Biochemist: The target is a rhodanese domain-containing protein from candidate phyla bacteria: MKPKDLKSKITNKEEFILLDVREREEFEPENTIPGAQNMPMGKVFLEAAKGNLPKDKKIITICKKGGRCEIVARELEKKGYDIEHLEGGIDAWKEEAS

The starting nanobody, numbered sequentially along its chain, is: QVQLVESGGGLVQAGGSLRLSCAASRRTSSINYMAWFRQAPGKEREFVAKIFWFFGNTTYGDSVKGRFTISRDKGKNTVYLQMDSLKPEDTAVYYCAASRAGVVGDSEDDFDYWGQGTQVTVSS

In silico complex, binder last:
């Protein structure tokens, strides 16, 4: 999805899970989208394999430029998750907001 | 409808500890966030802490960081607030809150479900 689509979902208080799939060392509350939960890409795949990620809620993945979060979204979509990545990542989000 | 019931409030001396509980109804599967707010007499509700239900990520208000701990027990549909090193300034009615939204801040307007409140009084 594009940054403006995510902004609309946030403004409308829609139900979803927002995952920042960067490594823990890259993540600070100030350098992500407000409300994002950090879960590194490898941990996302591990938790999915354990059955700990919901299939009945939309999941939106973010990272810096959109690459890692796209990989996560594509692989889990094949497994039946309702999941999308943020196009252009956090960098594109910050450009839209400014 | 989500129903939230707080317990564990009371009177405690400064420097003491209390543990609050908030039990949620069986319809909690749609809840993304649980939180604690507090309201002192004549003041607006103040954010205390929140927890992301699925993975347990926590956020704290500046005035309680390092002294209070939010946690949850998914099996009991319950969130807790462990309050240590209590000060008279912590005297308030403590409210449990919940939200289904994907993103919430620390504003009471971000939360849709509220408990009745439990009184915490810290004497000097």
């Amino acid at each position: 999805m594009k940054p403006k689509d995510l902004k609309s979902k946030i403004t409308n208080k829609e139900e979803f899970i927002l995952l920042d799939v960067r490594e823990r060392e890259e993540f600070e509350p100030e350098n992500t989208i407000p409300g994002a939960q950090n879960m590194p890409m490898g941990k996302v795949f591990l938790e999915a394999a354990k059955g700990n990620l919901p299939k009945d809620k939309k999941i939106i993945t973010i990272c810096k430029k959109g690459g890692r979060c796209e990989i996560v979204a594509r692989e889990l979509e094949k497994k039946g998750y309702d999941i999308e990545h943020l196009e252009g990542g956090i960098d594109a989000w910050k450009e839209e907001a400014s | 409808q989500v129903q939230l019931v707080e317990s564990g409030g009371g009177l405690v001396q400064a420097g003491g500890s209390l543990r609050l509980s908030c039990a949620a109804s069986r319809r909690t599967s749609s809840i993304n966030y649980m939180a604690w707010f507090r309201q002192a007499p004549g003041k607006e509700r103040e954010f205390v802490a929140k927890i992301f239900w699925f993975f347990g990520n926590t956020t704290y208000g500046d005035s309680v960081k390092g002294r209070f701990t939010i946690s949850r027990d998914k099996g009991k549909n319950t969130v807790y607030l462990q309050m240590d090193s209590l000060k008279p300034e912590d005297t308030a009615v403590y409210y449990c809150a919940a939200s289904r939204a994907g993103v919430v801040g620390d504003s009471e307007d971000d939360f849709d479900y509220w408990g009745q409140g439990t009184q915490v009084t810290v004497s000097s």

Structural biologist: Every structure and every effect on binding here is computed, not measured.

Biochemist: Is swapping the binder's phenylalanine 52 to tryptophan tolerated without loss of affinity?

Structural biologist: No, predicted affinity falls. Phe52, in CDR2, rests against the target's Ile17 and Gln37, whereas the mutant cannot be placed reliably. The larger ring may not fit. The starting design remains our reference.

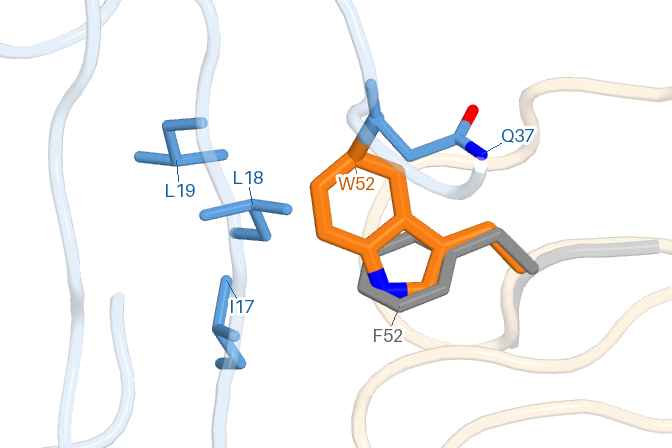
Phenylalanine 52 to tryptophan, with the old side chain gray, the new one orange, and target Ile17, Leu19 and Gln37 blue. The close-ups each come from a single predicted structure, whose polar contacts are dashed; a bond that most other predictions lack is treated as absent in the text.

Biochemist: Tighter or looser binding after phenylalanine 54 to leucine?

Structural biologist: Neither, as modelled. This CDR2 position trades the target's Ile17 and Lys57 for its Pro54, and a backbone hydrogen bond to Lys57 passes from binder Ser30 to Ser29. The exchanges seem to balance, and the reference stands.

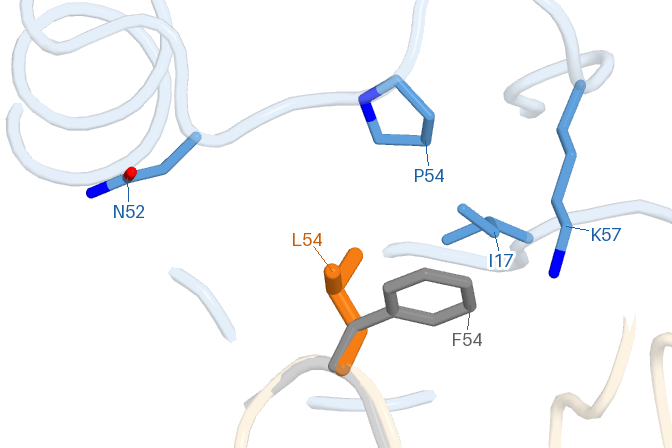
Phenylalanine 54 to leucine, near target Ile17, Pro54 and Lys57.

Biochemist: What's the binding outcome of serine 30 to glycine?

Structural biologist: No meaningful shift is predicted. This CDR1 residue hydrogen-bonds to target Lys57 through its backbone, which glycine also does. The swap is not kept.

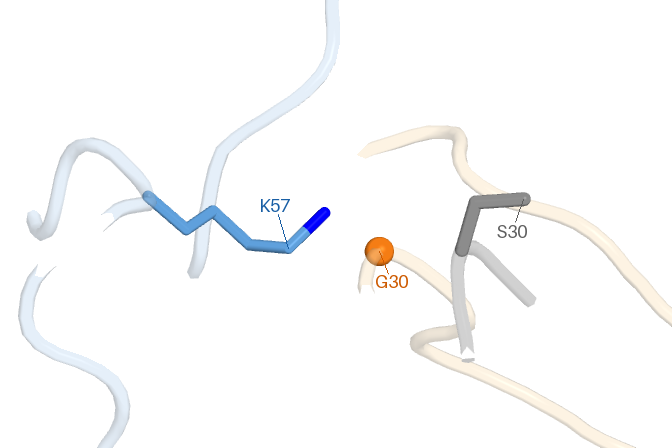
Serine 30 to glycine, beside target Lys57.

Biochemist: Does serine 29 to alanine with glycine 102 to glutamine outperform the reference?

Structural biologist: No, it is predicted to underperform. Binder Ser29 only grazes target Lys57, while Gly102 in CDR3 makes a backbone-to-backbone hydrogen bond with target Glu14. The mutant has no dependable pose. I suspect crowding at 102, but the swaps are not separated.

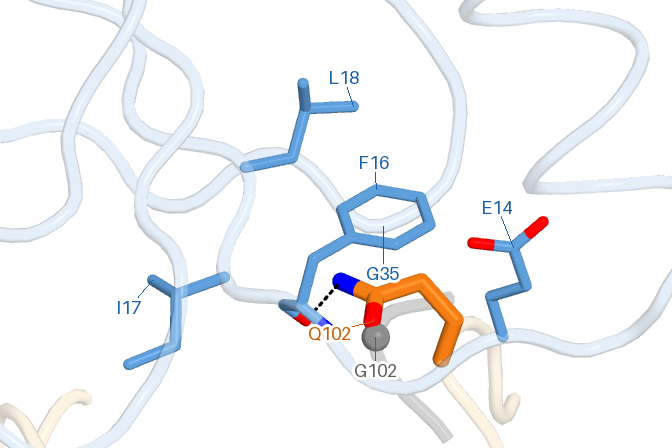
Glycine 102 to glutamine, near target Glu14, Phe16 and Gly35.

Biochemist: Tell me plainly whether phenylalanine 54 to tyrosine with glycine 105 to serine helps or harms.

Structural biologist: It helps predicted binding, and both enter the reference. Binder Tyr54 lies against target Ile17 and Pro54 and hydrogen-bonds to Lys57. Nearby, binder Phe55 gains contact with target Glu47, and binder Asn57 bonds to the target's Asn38 backbone. Position 105 in CDR3 has no lasting contact either way, so tyrosine is the likelier contributor, though this pair cannot establish that.

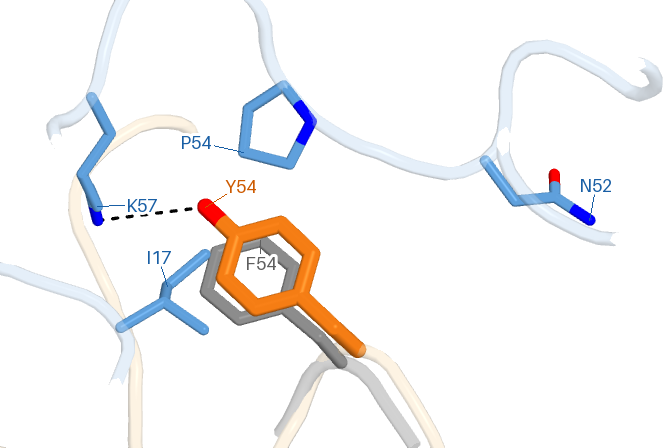
Phenylalanine 54 to tyrosine, near target Ile17, Pro54 and Lys57.

Biochemist: Is tyrosine 33 to asparagine tolerated?

Structural biologist: No, predicted affinity drops sharply. Tyr33 in CDR1 hydrogen-bonds to the target's Gly35 backbone and to Gln37, which it also leans against. Asparagine is probably too short to do the same, and no convincing pose emerges.

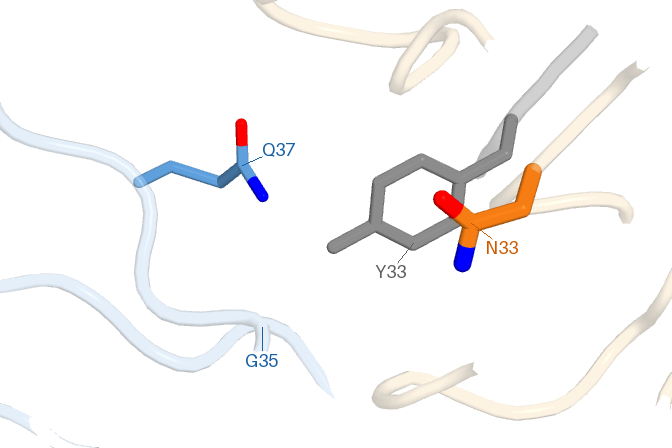
Tyrosine 33 to asparagine, beside target Gly35 and Gln37.

Biochemist: Tighter or looser after glycine 102 to tryptophan?

Structural biologist: Much looser, by prediction, with no settled placement. Having no side chain probably lets glycine bring the loop close enough to bond with the target's Glu14 backbone, an approach tryptophan would obstruct.

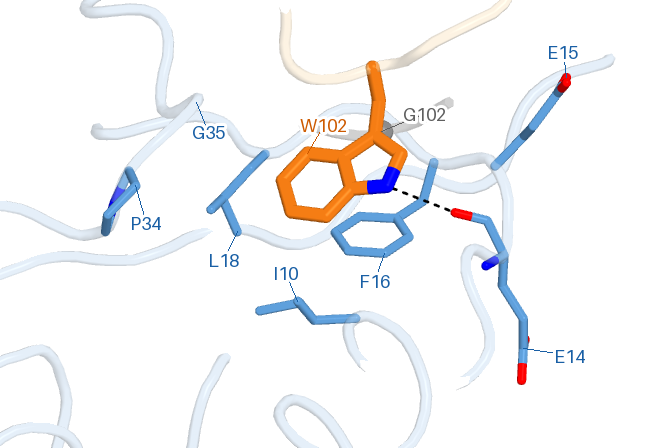
Glycine 102 to tryptophan, near target Ile10, Glu14 and Phe16.

Biochemist: What comes of phenylalanine 52 to arginine?

Structural biologist: A large reduction in computed binding, and an uncertain pose. In the reference, the ring covers target Ile17, Leu19 and Gln37. That largely nonpolar patch is probably a costly place to bury a charge.

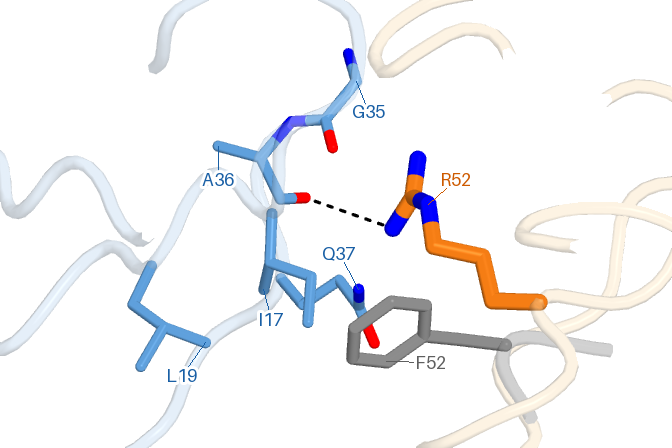
Phenylalanine 52 to arginine, near target Ile17, Leu19 and Gln37.

Biochemist: Does tyrosine 54 to aspartate with asparagine 57 to leucine beat the reference?

Structural biologist: No, it is predicted to fall far behind, without a reliable pose. Aspartate removes the ring lying against target Ile17 and Pro54, and leucine's side chain cannot hydrogen-bond to the target's Asn38 backbone. Either CDR2 swap could be responsible.

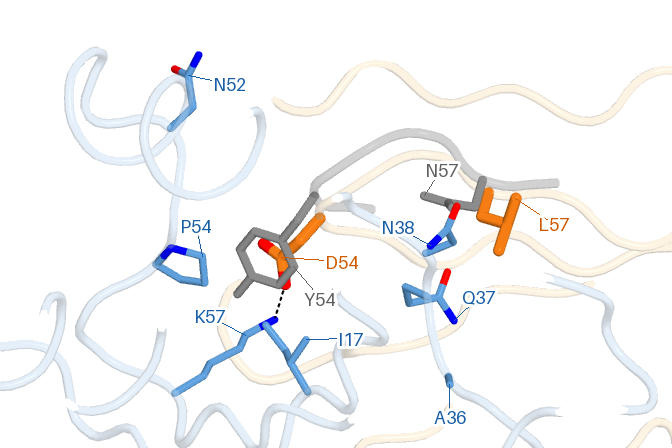
Tyrosine 54 to aspartate and asparagine 57 to leucine, near target Ile17, Asn38 and Pro54.

Biochemist: Does serine 30 to tryptophan with glycine 102 to glutamate help or harm?

Structural biologist: It harms predicted binding badly. The original residues bond through their backbones to target Lys57 and Glu14 respectively, and the mutant finds no clear seat. Glutamate adds bulk and negative charge near target Glu14 and Glu15, though tryptophan may also contribute.

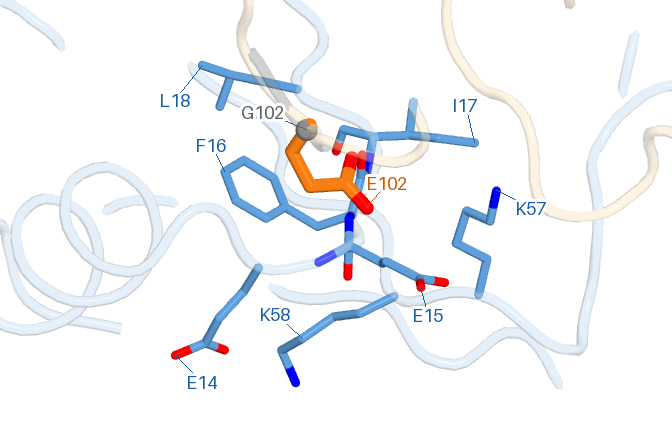
Glycine 102 to glutamate, overlaid on the reference pose near target Glu14, Glu15 and Phe16.

Biochemist: Is threonine 28 to proline tolerated?

Structural biologist: Yes, with predicted affinity about unchanged. Neither residue at this CDR1 position engages the target steadily. Binder Phe52 loses contact with target Ile17, apparently at little cost. The reference keeps threonine.

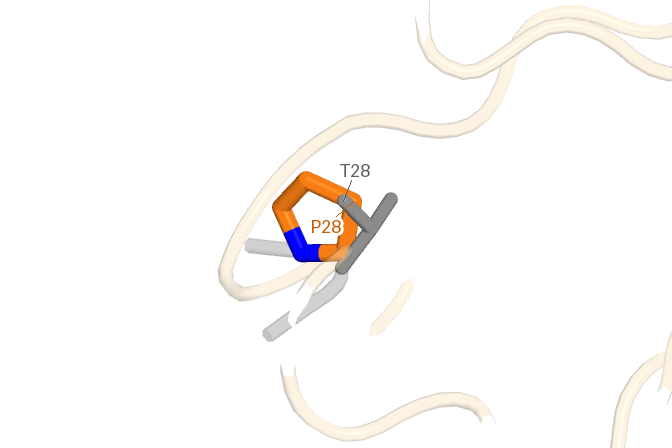
Threonine 28 to proline, with no target residue close enough to draw.

Biochemist: Tighter or looser after tyrosine 33 to tryptophan?

Structural biologist: Looser, as modelled. Tryptophan still touches target Gln37 but loses the hydrogen bonds to it and Gly35. The binder's CDR2 also loses its bonds to target Lys57 and Asn38 and its contact with Glu47. An aromatic ring alone seems insufficient here.

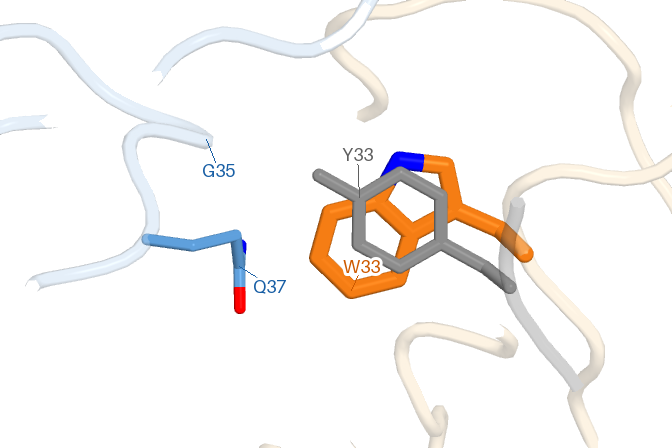
Tyrosine 33 to tryptophan, beside target Gly35 and Gln37.

Biochemist: What's the outcome of serine 29 to tryptophan with alanine 101 to arginine?

Structural biologist: A predicted improvement, giving a new reference. In CDR3, Ala101 only brushes target Lys13, Glu14 and Phe16, whereas arginine lies against Lys13. That brings two positive charges together, however, and binder Trp29 has no consistent contact, so the contacts don't readily explain the gain.

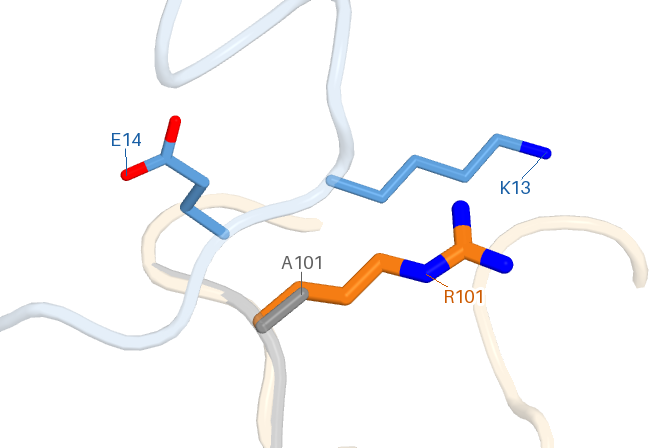
Alanine 101 to arginine, beside target Lys13 and Glu14.

Biochemist: Does the phenylalanine 55 to tyrosine mutant outperform the reference?

Structural biologist: Yes, in predicted binding, and it becomes the reference. The CDR2 ring keeps target Met39 and Glu47, leaves Leu19 and Leu53, and reaches Lys43. A hydroxyl plausibly suits those more polar surroundings. The gain comes despite binder Arg100 losing its salt bridge to target Glu15.

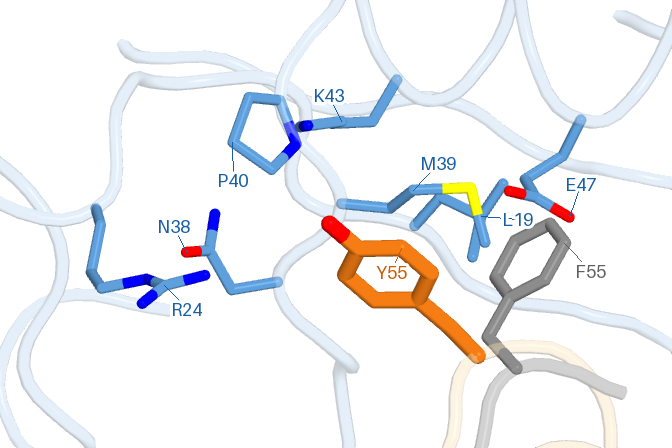
Phenylalanine 55 to tyrosine, near target Met39, Lys43 and Glu47.

Biochemist: Does tyrosine 55 to phenylalanine with arginine 101 to alanine help or harm?

Structural biologist: It harms modelled binding greatly. The ring returns from target Lys43 to the leucines, and alanine only skims target Lys13. Binder Arg100 and Asp110 gain salt bridges to target Glu15 and Lys13 respectively, so extra salt bridges need not mean a better design.

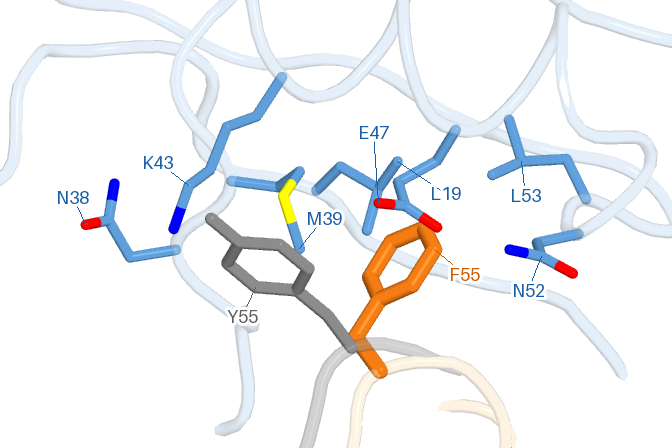
Tyrosine 55 to phenylalanine, near target Leu19, Lys43 and Leu53.

Biochemist: Is asparagine 57 to serine with glycine 102 to tyrosine tolerated?

Structural biologist: No, expected affinity falls steeply, and the pose is unresolved. Serine may be too short for asparagine's contacts with target Gln37 and Asn38, while tyrosine may crowd the backbone bond to target Glu14. Their shares are unknown.

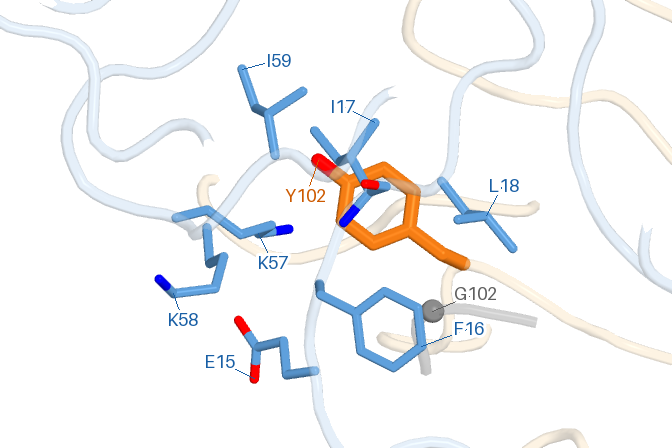
Glycine 102 to tyrosine, overlaid on the reference pose near target Glu15, Phe16 and Ile17.

Biochemist: Tighter or looser after phenylalanine 52 to tyrosine with arginine 101 to histidine?

Structural biologist: Far looser in the prediction, with no trustworthy placement. A hydroxyl may be unwelcome against target Ile17 and Leu19, and histidine may not reproduce arginine's contact with target Lys13. Neither swap is isolated.

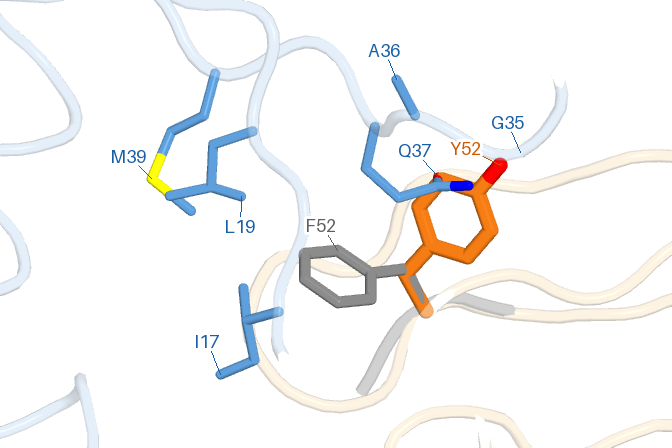
Phenylalanine 52 to tyrosine, overlaid on the reference pose near target Ile17, Leu19 and Gln37.

Biochemist: What's the outcome of tyrosine 54 to phenylalanine?

Structural biologist: A large predicted reduction. The ring moves from target Ile17 and Pro54 to Gln37, while binder Tyr55 and Asn57 lose their packing against target Glu47 and Gln37 respectively. The hydroxyl may help seat the loop, though how is unclear, since this reference no longer shows Tyr54 bonding to target Lys57.

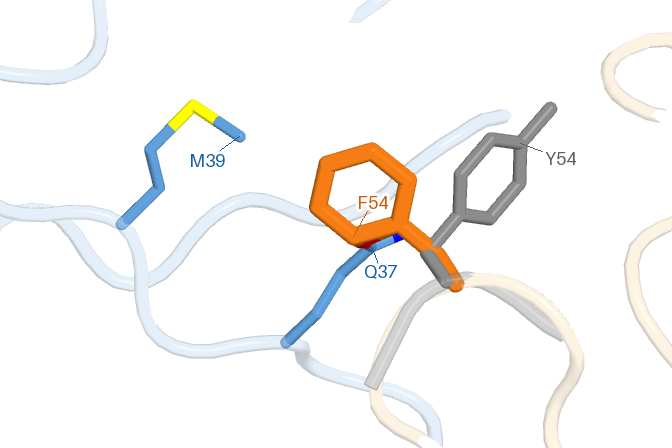
Tyrosine 54 to phenylalanine near target Gln37 and Met39, with the reference binder overlaid on the mutant's pose.

Biochemist: Does swapping both tyrosine 54 and tyrosine 55 to phenylalanine help or harm?

Structural biologist: It harms predicted binding severely. Binder Phe54 meets target Ile17, Pro54 and Lys57, binder Phe55 returns to the leucines, and binder Phe52 loses target Leu19. Both swapped rings still find partners, suggesting that packing alone cannot replace the hydroxyls.

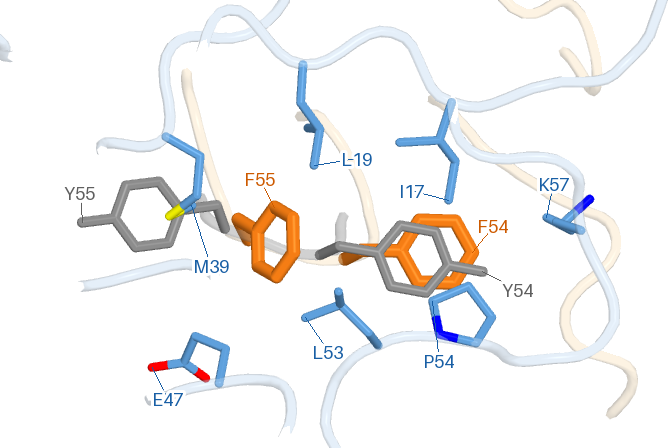
Tyrosines 54 and 55 to phenylalanine, near target Ile17, Leu19, Met39 and Pro54.

Biochemist: Which design comes out best overall?

Structural biologist: The one carrying Trp29, Tyr54, Tyr55, Arg101 and Ser105. It has a confidently modelled interface and is predicted to bind far better than the start: QVQLVESGGGLVQAGGSLRLSCAASRRTWSINYMAWFRQAPGKEREFVAKIFWYYGNTTYGDSVKGRFTISRDKGKNTVYLQMDSLKPEDTAVYYCAASRRGVVSDSEDDFDYWGQGTQVTVSS

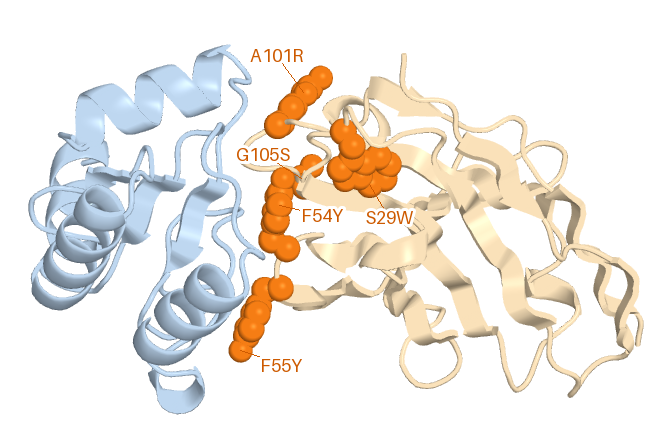
The final complex, with the target pale blue, the binder pale orange, and side chains that differ from the start as orange spheres.

Biochemist: So what does this target want from a binder?

Structural biologist: The predictions favor specific aromatics in CDR2: phenylalanine at 52 against target Ile17, Leu19 and Gln37, tyrosine at 54 against target Ile17 and Pro54, and tyrosine at 55 against target Met39, Lys43 and Glu47. They also favor hydrogen bonds to the target's backbone, from binder Tyr33 to Gly35 and from binder Gly102 to Glu14.

Binder Asn57 bonds to backbone too, but is only swapped in pairs, as are positions 29, 101 and 105, so their individual worth is uncertain. Binder Asn32, Arg100 and Val103 also line the interface, the valine against target Ile10, Phe16 and Leu18, but are never varied.

On the binder, the predictions argue against extra bulk or charge at 52, losing the hydroxyl at 54 or 55, replacing Tyr33, and putting a large side chain at 102.